Designing a nanobody against a DUF2922 domain-containing protein

How can a binder hold on to an exposed strand edge and, beside it, a helix that mixes greasy side chains with charged ones? A strand edge offers backbone hydrogen bonds that depend on close alignment, while a charged group is costly to cover unless something replaces the water around it. That was the problem posed by this site on a DUF2922 domain-containing protein from Bacillaceae.

The target sequence: MPYHIKVYVIGREQPIYESIRDDGDVNKAAKSIDGALTENKIVSFGVMKEDEVLVRSENVTHVEITETSKS

The starting nanobody: QVQLQESGGGLVQPGGSLRLSCIASGRTSNIKVTGWFRQVPGKERTFVSGISRSGLVRYYVNSVKGRFTISRDRAKNTVYLQMNSLKPEDTAVYYCAAAERFGNWGYWGQGTQVTVSS

A model of the two together, with the target as the first chain:
């Protein structure tokens, strides 16, 4: 089931990273992101618009995940 | 071990808003995710939204995205669901749920009714 990930940081209204994934269990993705942000000072979310997205965890306000669902 | 208590349900007109609250008590230190499910009579409970213990990861089903906002106040052991732009299809009993592992919902509240009708 596809899901949309958006990463938000202090001082910006637009997400600094977003992607659509269909690579497995959204719960595993949520666990991995939550763990990375709580355990590391800098987190890489991969490449977006030809630039690697590196974020200081302290600057992240939240990560939003939206699942596709008919209910 | 963990007790969840919902509040904030009620009757509201289409386009209106409600804020649900879920207060957790007991041994809450092992909870990794708290969230909301809803159930229409005769149908199974369905996931609505969840928030990680840190508050950093928030997830929504597509049908409520942009209308519902989940948040938490860790000092009060409380999770909120702000429901805006309510529609008749949002009518359901809303349950707070908590999980010690992502995706494994082991604790449930008693539910609070939300009715959206003119």
């Amino acid at each position: 089931m596809p899901y949309h990930i958006k990463v938000y940081v202090i001082g910006r209204e637009q997400p600094i990273y977003e992607s659509i994934r269909d690579d497995g269990d959204v719960n595993k993705a949520a666990k991995s992101i939550d763990g990375a942000l709580t355990e590391n000072k800098i987190v890489s979310f991969g490449v977006m618009k030809e630039d690697e997205v590196l974020v200081r965890s302290e600057n992240v306000t939240h990560v939003e995940i939206t699942e596709t669902s008919k209910s | 071990q963990v007790q969840l208590q919902e509040s904030g349900g009620g009757l509201v007109q289409p386009g209106g808003s409600l804020r649900l609250s879920c207060i957790a008590s007991g041994r809450t230190s092992n909870i990794k995710v708290t969230g909301w499910f809803r159930q229409v009579p005769g149908k199974e409970r369905t996931f609505v939204s969840g928030i990680s213990r840190s508050g950093l990861v928030r997830y929504y089903v597509n049908s409520v995205k942009g209308r519902f906002t989940i948040s938490r106040d860790r000092a009060k052991n409380t999770v909120y669901l702000q429901m805006n732009s309510l529609k008749p299809e949002d009518t359901a009993v809303y349950y707070c749920a908590a999980a010690e592992r992502f995706g494994n919902w082991g604790y449930w509240g008693q539910g609070t009714q939300v009715t959206v009708s003119s």

All structures and binding effects here came from computation, not measurement. Numbering is sequential along each chain and follows no antibody scheme.

In the starting model, binder residues Leu56, Arg58, Tyr60 and Asn62 ran from CDR2 into the framework, pairing their backbone with that of target Val63, Ile65 and Glu67. On the helix side, binder Ser52 and Ser54 hydrogen-bonded to target Asp34, while binder Val57 and Phe102 lay against the helix face. Each variant was made from the best design so far, the current lead, and compared with it.

1. Binder Ser54 to Leu, in CDR2, sharply reduced predicted binding. The serine had hydrogen-bonded to target Asp34, and with leucine the nanobody could not be placed reliably on the target. Leucine is bulkier and has no hydroxyl to offer a carboxylate, so it may have crowded the aspartate while depriving it of a partner. The starting design remained the current lead.

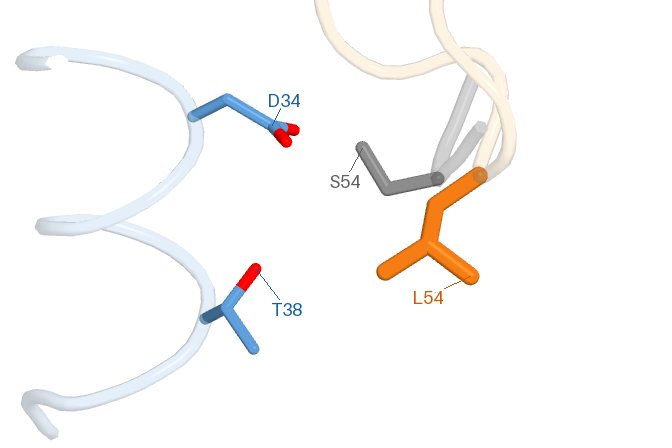
Binder Ser54 to Leu near target Asp34 and Thr38, with the old side chain in gray, the new one in orange and target residues in blue. Each close-up shows one of several predicted models, with close polar atoms joined by dashes; the text goes by what most predictions agree on, which may be fewer bonds.

2. With binder Leu56 to Asp, also in CDR2, the predicted effect was strongly negative. Leucine had rested against target Leu37 while its backbone paired with target Val63. No trustworthy arrangement emerged for the variant. A carboxylate is a poor neighbour for a leucine, and it may also have been repelled by target Asp34 nearby.

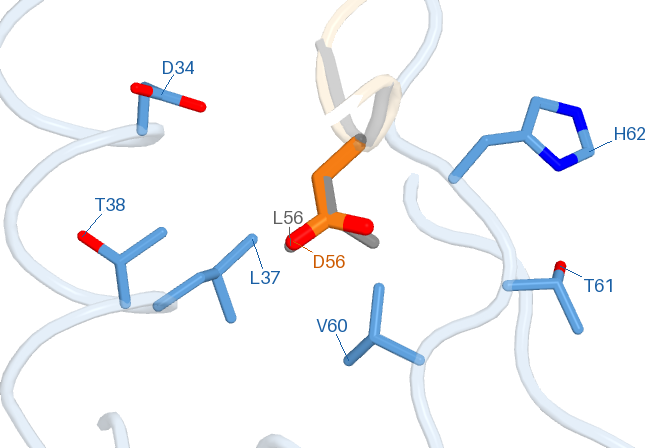
Binder Leu56 to Asp, overlaid on the earlier design's pose, near target Asp34, Leu37 and His62.

3. A variant combining binder Arg58 to Lys in CDR2 with Phe102 to Asp in CDR3 underperformed badly in silico. The arginine had touched target His62 and paired with the target strand, and the phenylalanine had covered target Asn27, Ala30, Lys31 and Asp34. The new complex was too uncertain to interpret. Trading a ring for an acid was chemically the more drastic replacement, but the two effects could not be separated.

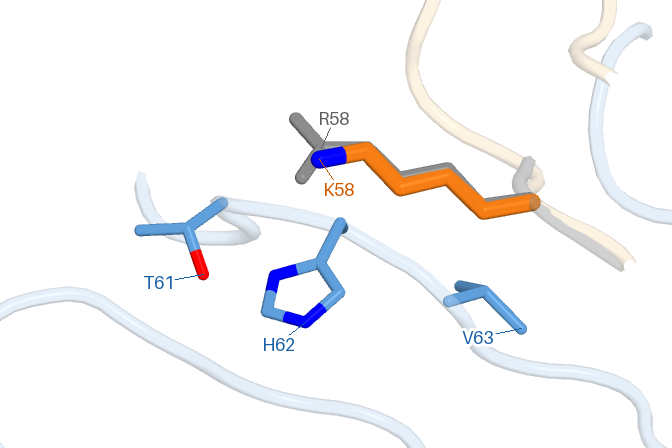
Binder Arg58 to Lys beside target Thr61, His62 and Val63.

4. Binder Val33 to Glu, in CDR1, improved predicted binding. Neither side chain made a consistent contact with the target. Elsewhere, binder Phe47 came to rest on target Lys70, while packing was lost between binder Ser52 and target Asp34 and between binder Val57 and target Ile33. These shifts did not explain the gain. The variant became the current lead.

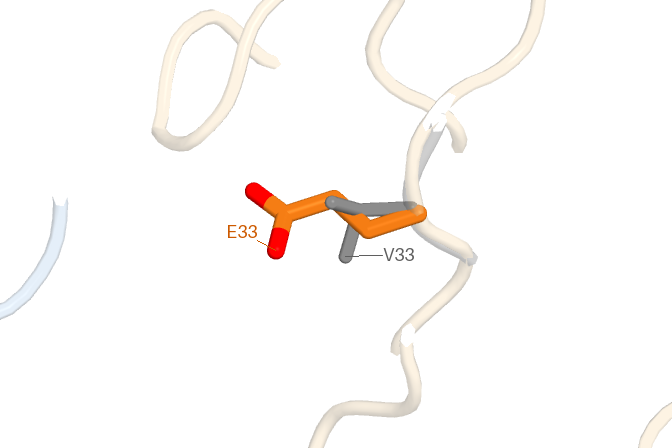
Binder Val33 to Glu, with no target residue close enough to be drawn.

5. For binder Arg58 to His together with Tyr59 to Phe, both in CDR2, the predicted effect was positive. Histidine kept the arginine's contact with target His62 and its backbone bonds to target Val63 and Ile65. Phenylalanine, like the tyrosine in the current lead, touched target Ala30 and Ile65, and it also reached target Lys70. Binder Asn62 and Phe102 gained packing on target Glu67 and Asn27 respectively, while binder Val57 left target Ala30. A compact ring at 58 or a less polar one at 59 might have helped, but neither could be credited alone. Both replacements joined Glu33 in the current lead.

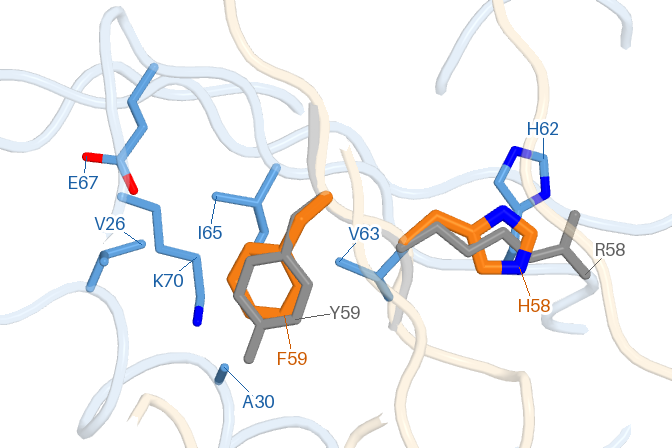
Binder Arg58 to His and Tyr59 to Phe among target Ala30, His62, Val63, Ile65 and Lys70.

6. Binder Ser52 to Asn, in CDR2, greatly reduced predicted binding. Asparagine still hydrogen-bonded to target Asp34, but binder Val57 and Phe102 both lost their packing on that residue. Binder Asn62 also stopped packing on target Glu67, although binder Phe59 reached target Val26. The larger amide seemingly kept the hydrogen bond at the expense of the fit around it.

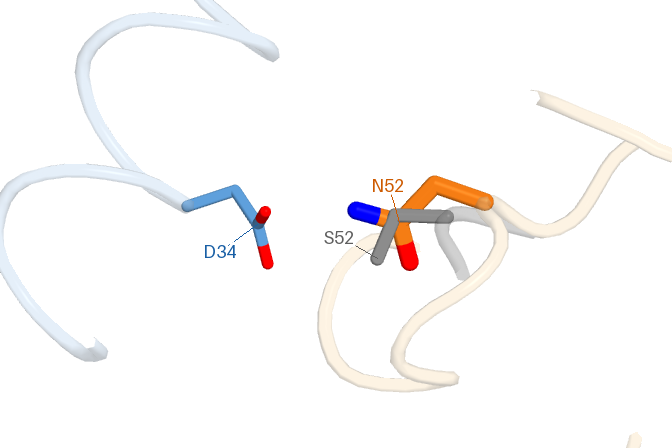
Binder Ser52 to Asn next to target Asp34.

7. The variant carrying binder His58 to Thr underperformed in silico. Threonine preserved the backbone pairing and added a hydrogen bond to the backbone of target Val63, and binder Phe59 picked up target Val26. However, the contact with target His62 disappeared. Lying against that ring, as both arginine and histidine had done, was probably worth more than the added bond. His58 stayed in the current lead.

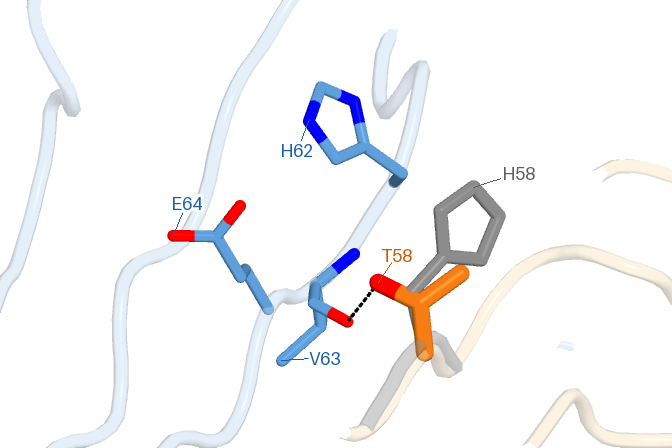
Binder His58 to Thr alongside target His62, Val63 and Glu64.

8. Binder Ser52 to Asp had a strongly negative predicted effect. Serine had donated a hydrogen bond to target Asp34, whereas the variant found no dependable position on the target. An ionized aspartate side chain cannot donate that bond, and it would presumably have set one negative charge against another.

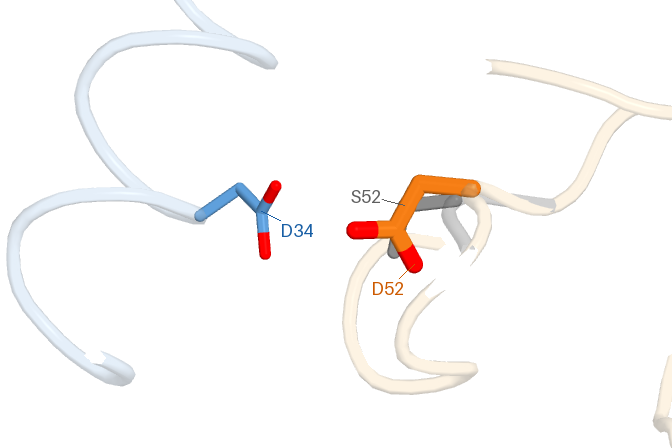
Binder Ser52 to Asp, shown with target Asp34.

9. With binder Ser52 to Lys, predicted binding was severely reduced. Lysine could in principle have replaced the serine's hydrogen bond with a salt bridge to target Asp34, but no credible complex was obtained. Neutral, acidic and basic replacements had now all fared poorly here. Each was larger than serine, which suggested that space mattered whatever the charge.

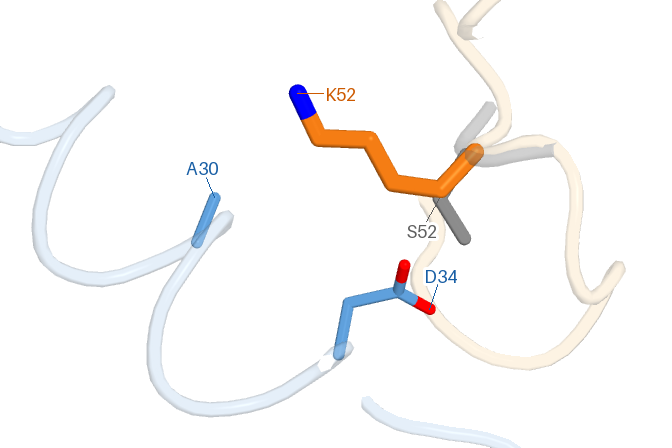
Binder Ser52 to Lys near target Ala30 and Asp34.

10. Binder Gly103 to Met, in CDR3, underperformed by a wide margin in silico. Glycine had only grazed target Asn27, Lys70 and Ser71. Methionine settled against Asn27, but the neighbouring binder Phe102 lost target Asn27 and Ala30, and binder Asn62 lost its packing on target Glu67. The added side chain may have displaced the ring, or the loop may have needed the flexibility of glycine.

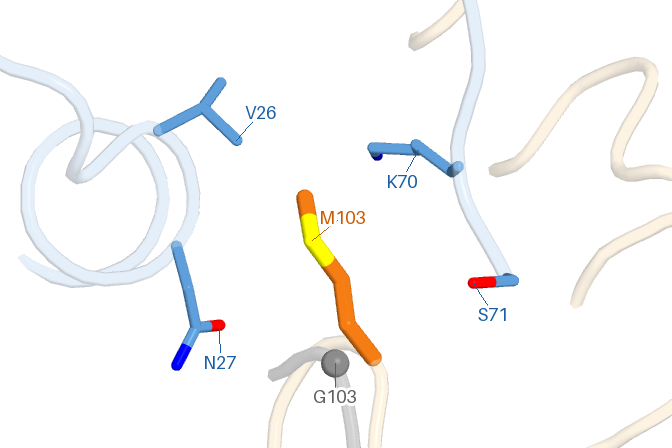
Binder Gly103 to Met among target Val26, Asn27, Lys70 and Ser71.

11. The predicted effect of binder Val57 to Pro, in CDR2, was large and negative. Valine had touched both target Asp34 in the helix and target Ile65 in the strand, and the variant could not be positioned with any certainty. Proline restricts the backbone and lacks an amide hydrogen, so it plausibly distorted the segment that paired with the target strand.

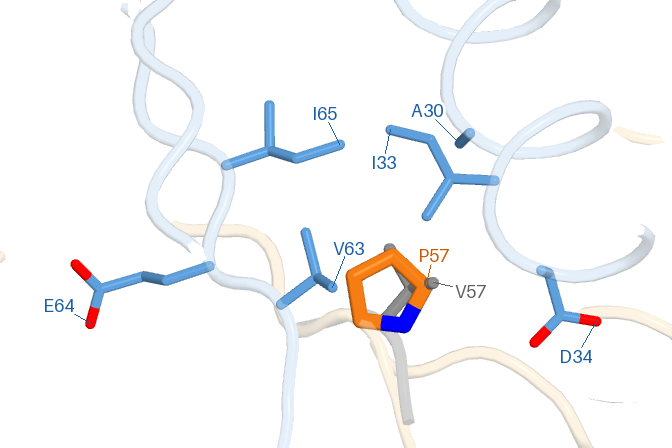
Binder Val57 to Pro, overlaid on the earlier design's pose, near target Ala30, Asp34, Val63 and Ile65.

12. Binder Phe102 to Val left predicted binding much reduced. The ring had stretched across target Asn27, Ala30, Lys31 and Asp34, whereas valine reached only Asn27. Packing between binder Asn62 and target Glu67 also went. Being hydrophobic was apparently not enough, because a short, branched side chain could not span successive turns of the helix.

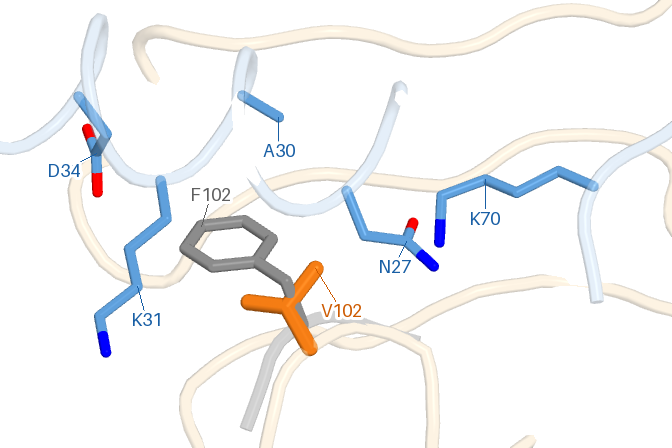
Binder Phe102 to Val facing target Asn27, Ala30, Lys31 and Asp34.

13. With binder Val57 to Phe, the nanobody heavily underperformed the current lead in silico. Where valine had touched target Asp34 and Ile65, the ring met target Ala30, Ile33, Asp34 and Val63. Binder Leu56 also reached target His62, and binder Lys65 hydrogen-bonded to target His4. Yet binder Ser52 and Ser54 lost their hydrogen bonds to target Asp34, and binder Phe102 slipped off target Ala30. The ring probably acted as a wedge, gaining contacts while breaking more valuable ones.

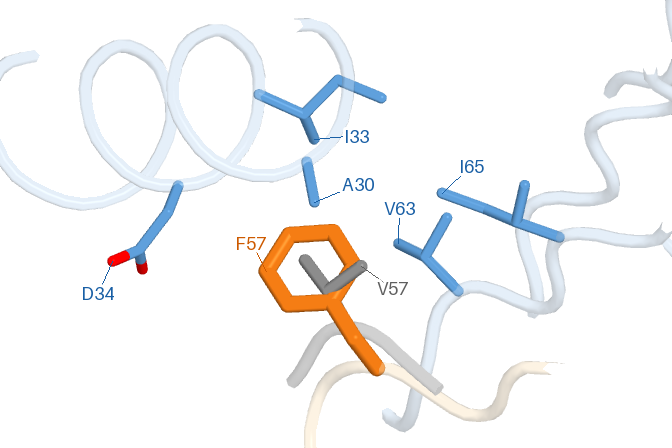
Binder Val57 to Phe among target Ala30, Ile33, Asp34, Val63 and Ile65.

14. Pairing binder Ser54 to Gln with Phe102 to Leu gave a strongly negative predicted effect. Glutamine merely brushed target Asp34 and Thr38, without the serine's hydrogen bond. Leucine kept target Asn27, Ala30 and Lys31 but fell short of Asp34. Binder Ser52 also lost its bond to that aspartate, and binder Leu56 came away from target Leu37. The loosening around target Asp34 was a likely cause, though it could not be assigned to either replacement.

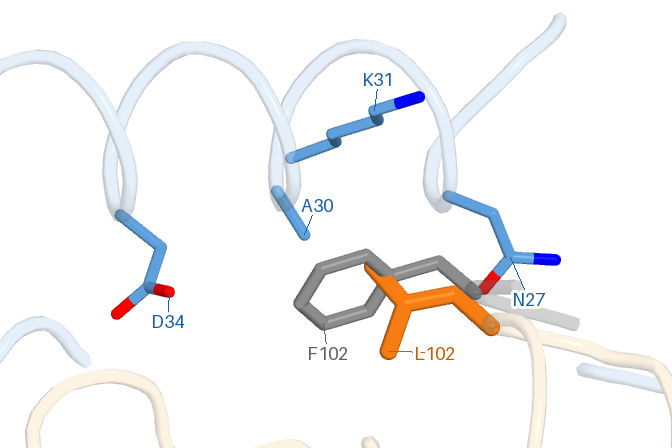
Binder Phe102 to Leu beside target Asn27, Ala30, Lys31 and Asp34.

15. Binder Phe59 to Met outperformed the current lead in silico. The ring had touched target Ala30, Ile65 and Lys70, whereas methionine lay against target Val26 and Ala30 on the helix. Binder Ser52 regained packing on target Asp34, binder Val57 returned to target Ala30, and binder Asn62 shifted its packing from target Glu67 to Thr66. A flexible, nonpolar chain may have let its neighbours sit closer to the helix. Met59 was carried forward with Glu33 and His58.

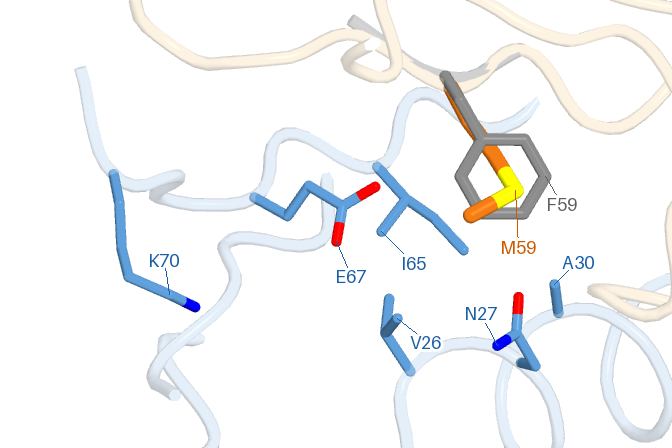
Binder Phe59 to Met near target Val26, Ala30, Ile65 and Lys70.

16. Binder Met59 to Tyr, which restored the starting residue, reduced predicted binding. Tyrosine kept target Ala30 but exchanged target Val26 for Ile65, and binder Val57 lost its hold on target Ala30. This supported the idea that a rigid ring fitted here less comfortably than methionine, which was retained.

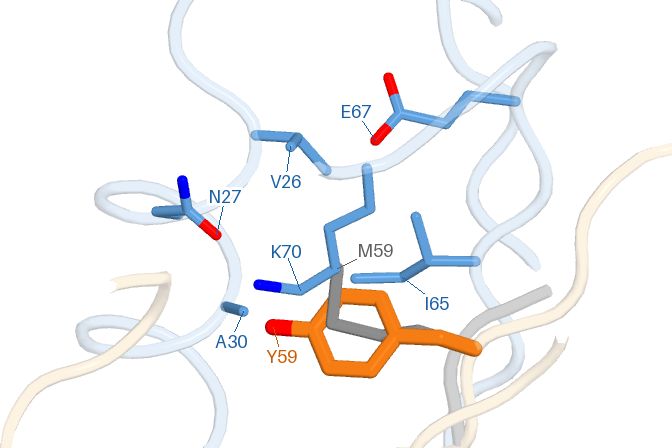
Binder Met59 to Tyr, shown with target Val26, Ala30 and Ile65.

17. The combination of binder Met59 to Phe and Gly103 to Arg underperformed severely in silico. Phenylalanine traded target Val26 for Ile65. Arginine leaned on target Asn27, which glycine had scarcely reached, and formed a salt bridge with target Glu67. Meanwhile, binder Ser52, Val57 and Asn62 lost packing on target Asp34, Ala30 and Thr66 respectively. Phenylalanine had already done less well than methionine, so the loss could not be laid on arginine alone, but the salt bridge did not rescue the pair.

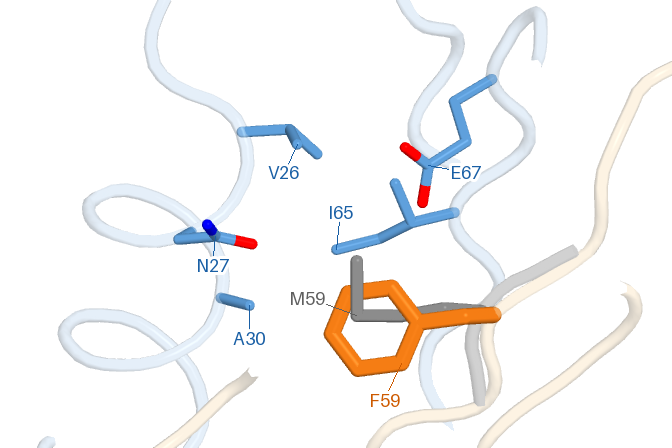
Binder Met59 to Phe among target Val26, Ala30, Ile65 and Glu67.

18. After binder His58 to Tyr, predicted binding was sharply reduced. Histidine had lain against target His62 while pairing with target Val63 and Ile65, and the variant gave no reliable complex to compare. Since the long, flexible arginine had been accommodated earlier, the difficulty may have been the rigid bulk of tyrosine beside the paired strands.

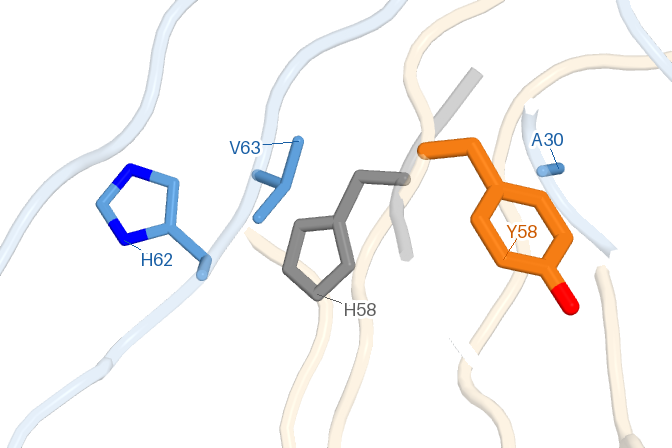
Binder His58 to Tyr near target Ala30, His62 and Val63.

19. For binder Phe102 to Ser, the predicted effect was heavily negative. Serine made a hydrogen bond to the backbone of target Asn27 but gave up the ring's packing along target Asn27, Ala30, Lys31 and Asp34. As with valine, the likely cost was leaving the helix face uncovered. The current lead stood.

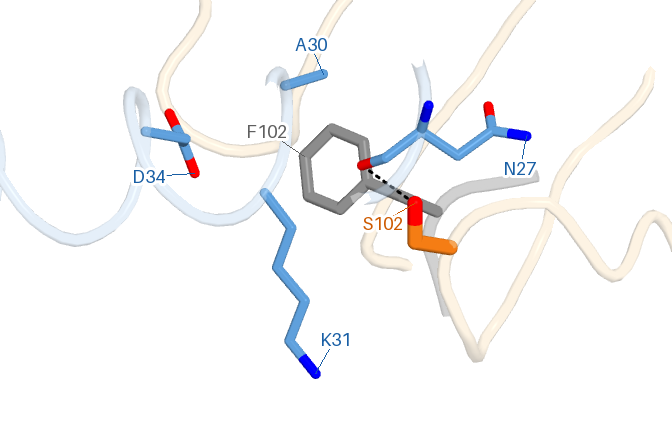
Binder Phe102 to Ser facing target Asn27, Ala30, Lys31 and Asp34.

The best design overall was variant 15, which far outperformed the starting nanobody in silico and gave a confidently modelled interface. It differed from the start by Val33 to Glu, Arg58 to His and Tyr59 to Met.

Its sequence: QVQLQESGGGLVQPGGSLRLSCIASGRTSNIKETGWFRQVPGKERTFVSGISRSGLVHMYVNSVKGRFTISRDRAKNTVYLQMNSLKPEDTAVYYCAAAERFGNWGYWGQGTQVTVSS

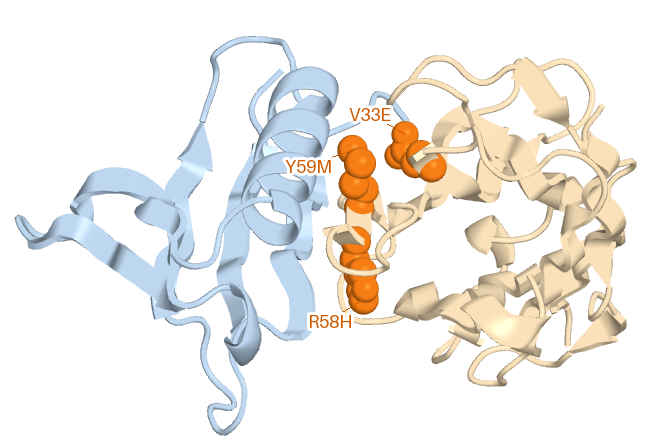
The whole final complex, with the target in pale blue, the binder in pale orange and the changed binder side chains Glu33, His58 and Met59 as orange spheres.

So what did this target want from a binder? Along the strand edge, the predictions favored keeping the backbone of binder residues 56, 58, 60 and 62 paired with target Val63, Ile65 and Glu67. Within that segment they favored a hydrophobic Leu56 against target Leu37, a compact Val57 between helix and strand, a modest ring such as His58 against target His62, and a flexible, nonpolar Met59 against target Val26 and Ala30.

On the helix, they favored the small hydroxyl side chains of binder Ser52 and Ser54 as partners for target Asp34, and the broad ring of binder Phe102 across the helix face, with Gly103 beside it. Binder Glu33 was also preferred, for reasons the contacts did not reveal.

The predictions argued against enlarging either serine, placing an acid at binder position 56, putting proline or a large ring at 57, using threonine or tyrosine at 58, shrinking 102 or adding a long side chain at 103. Above all, they favored preserving the close fit around target Ala30 and Asp34 over adding a hydrogen bond or salt bridge at its expense.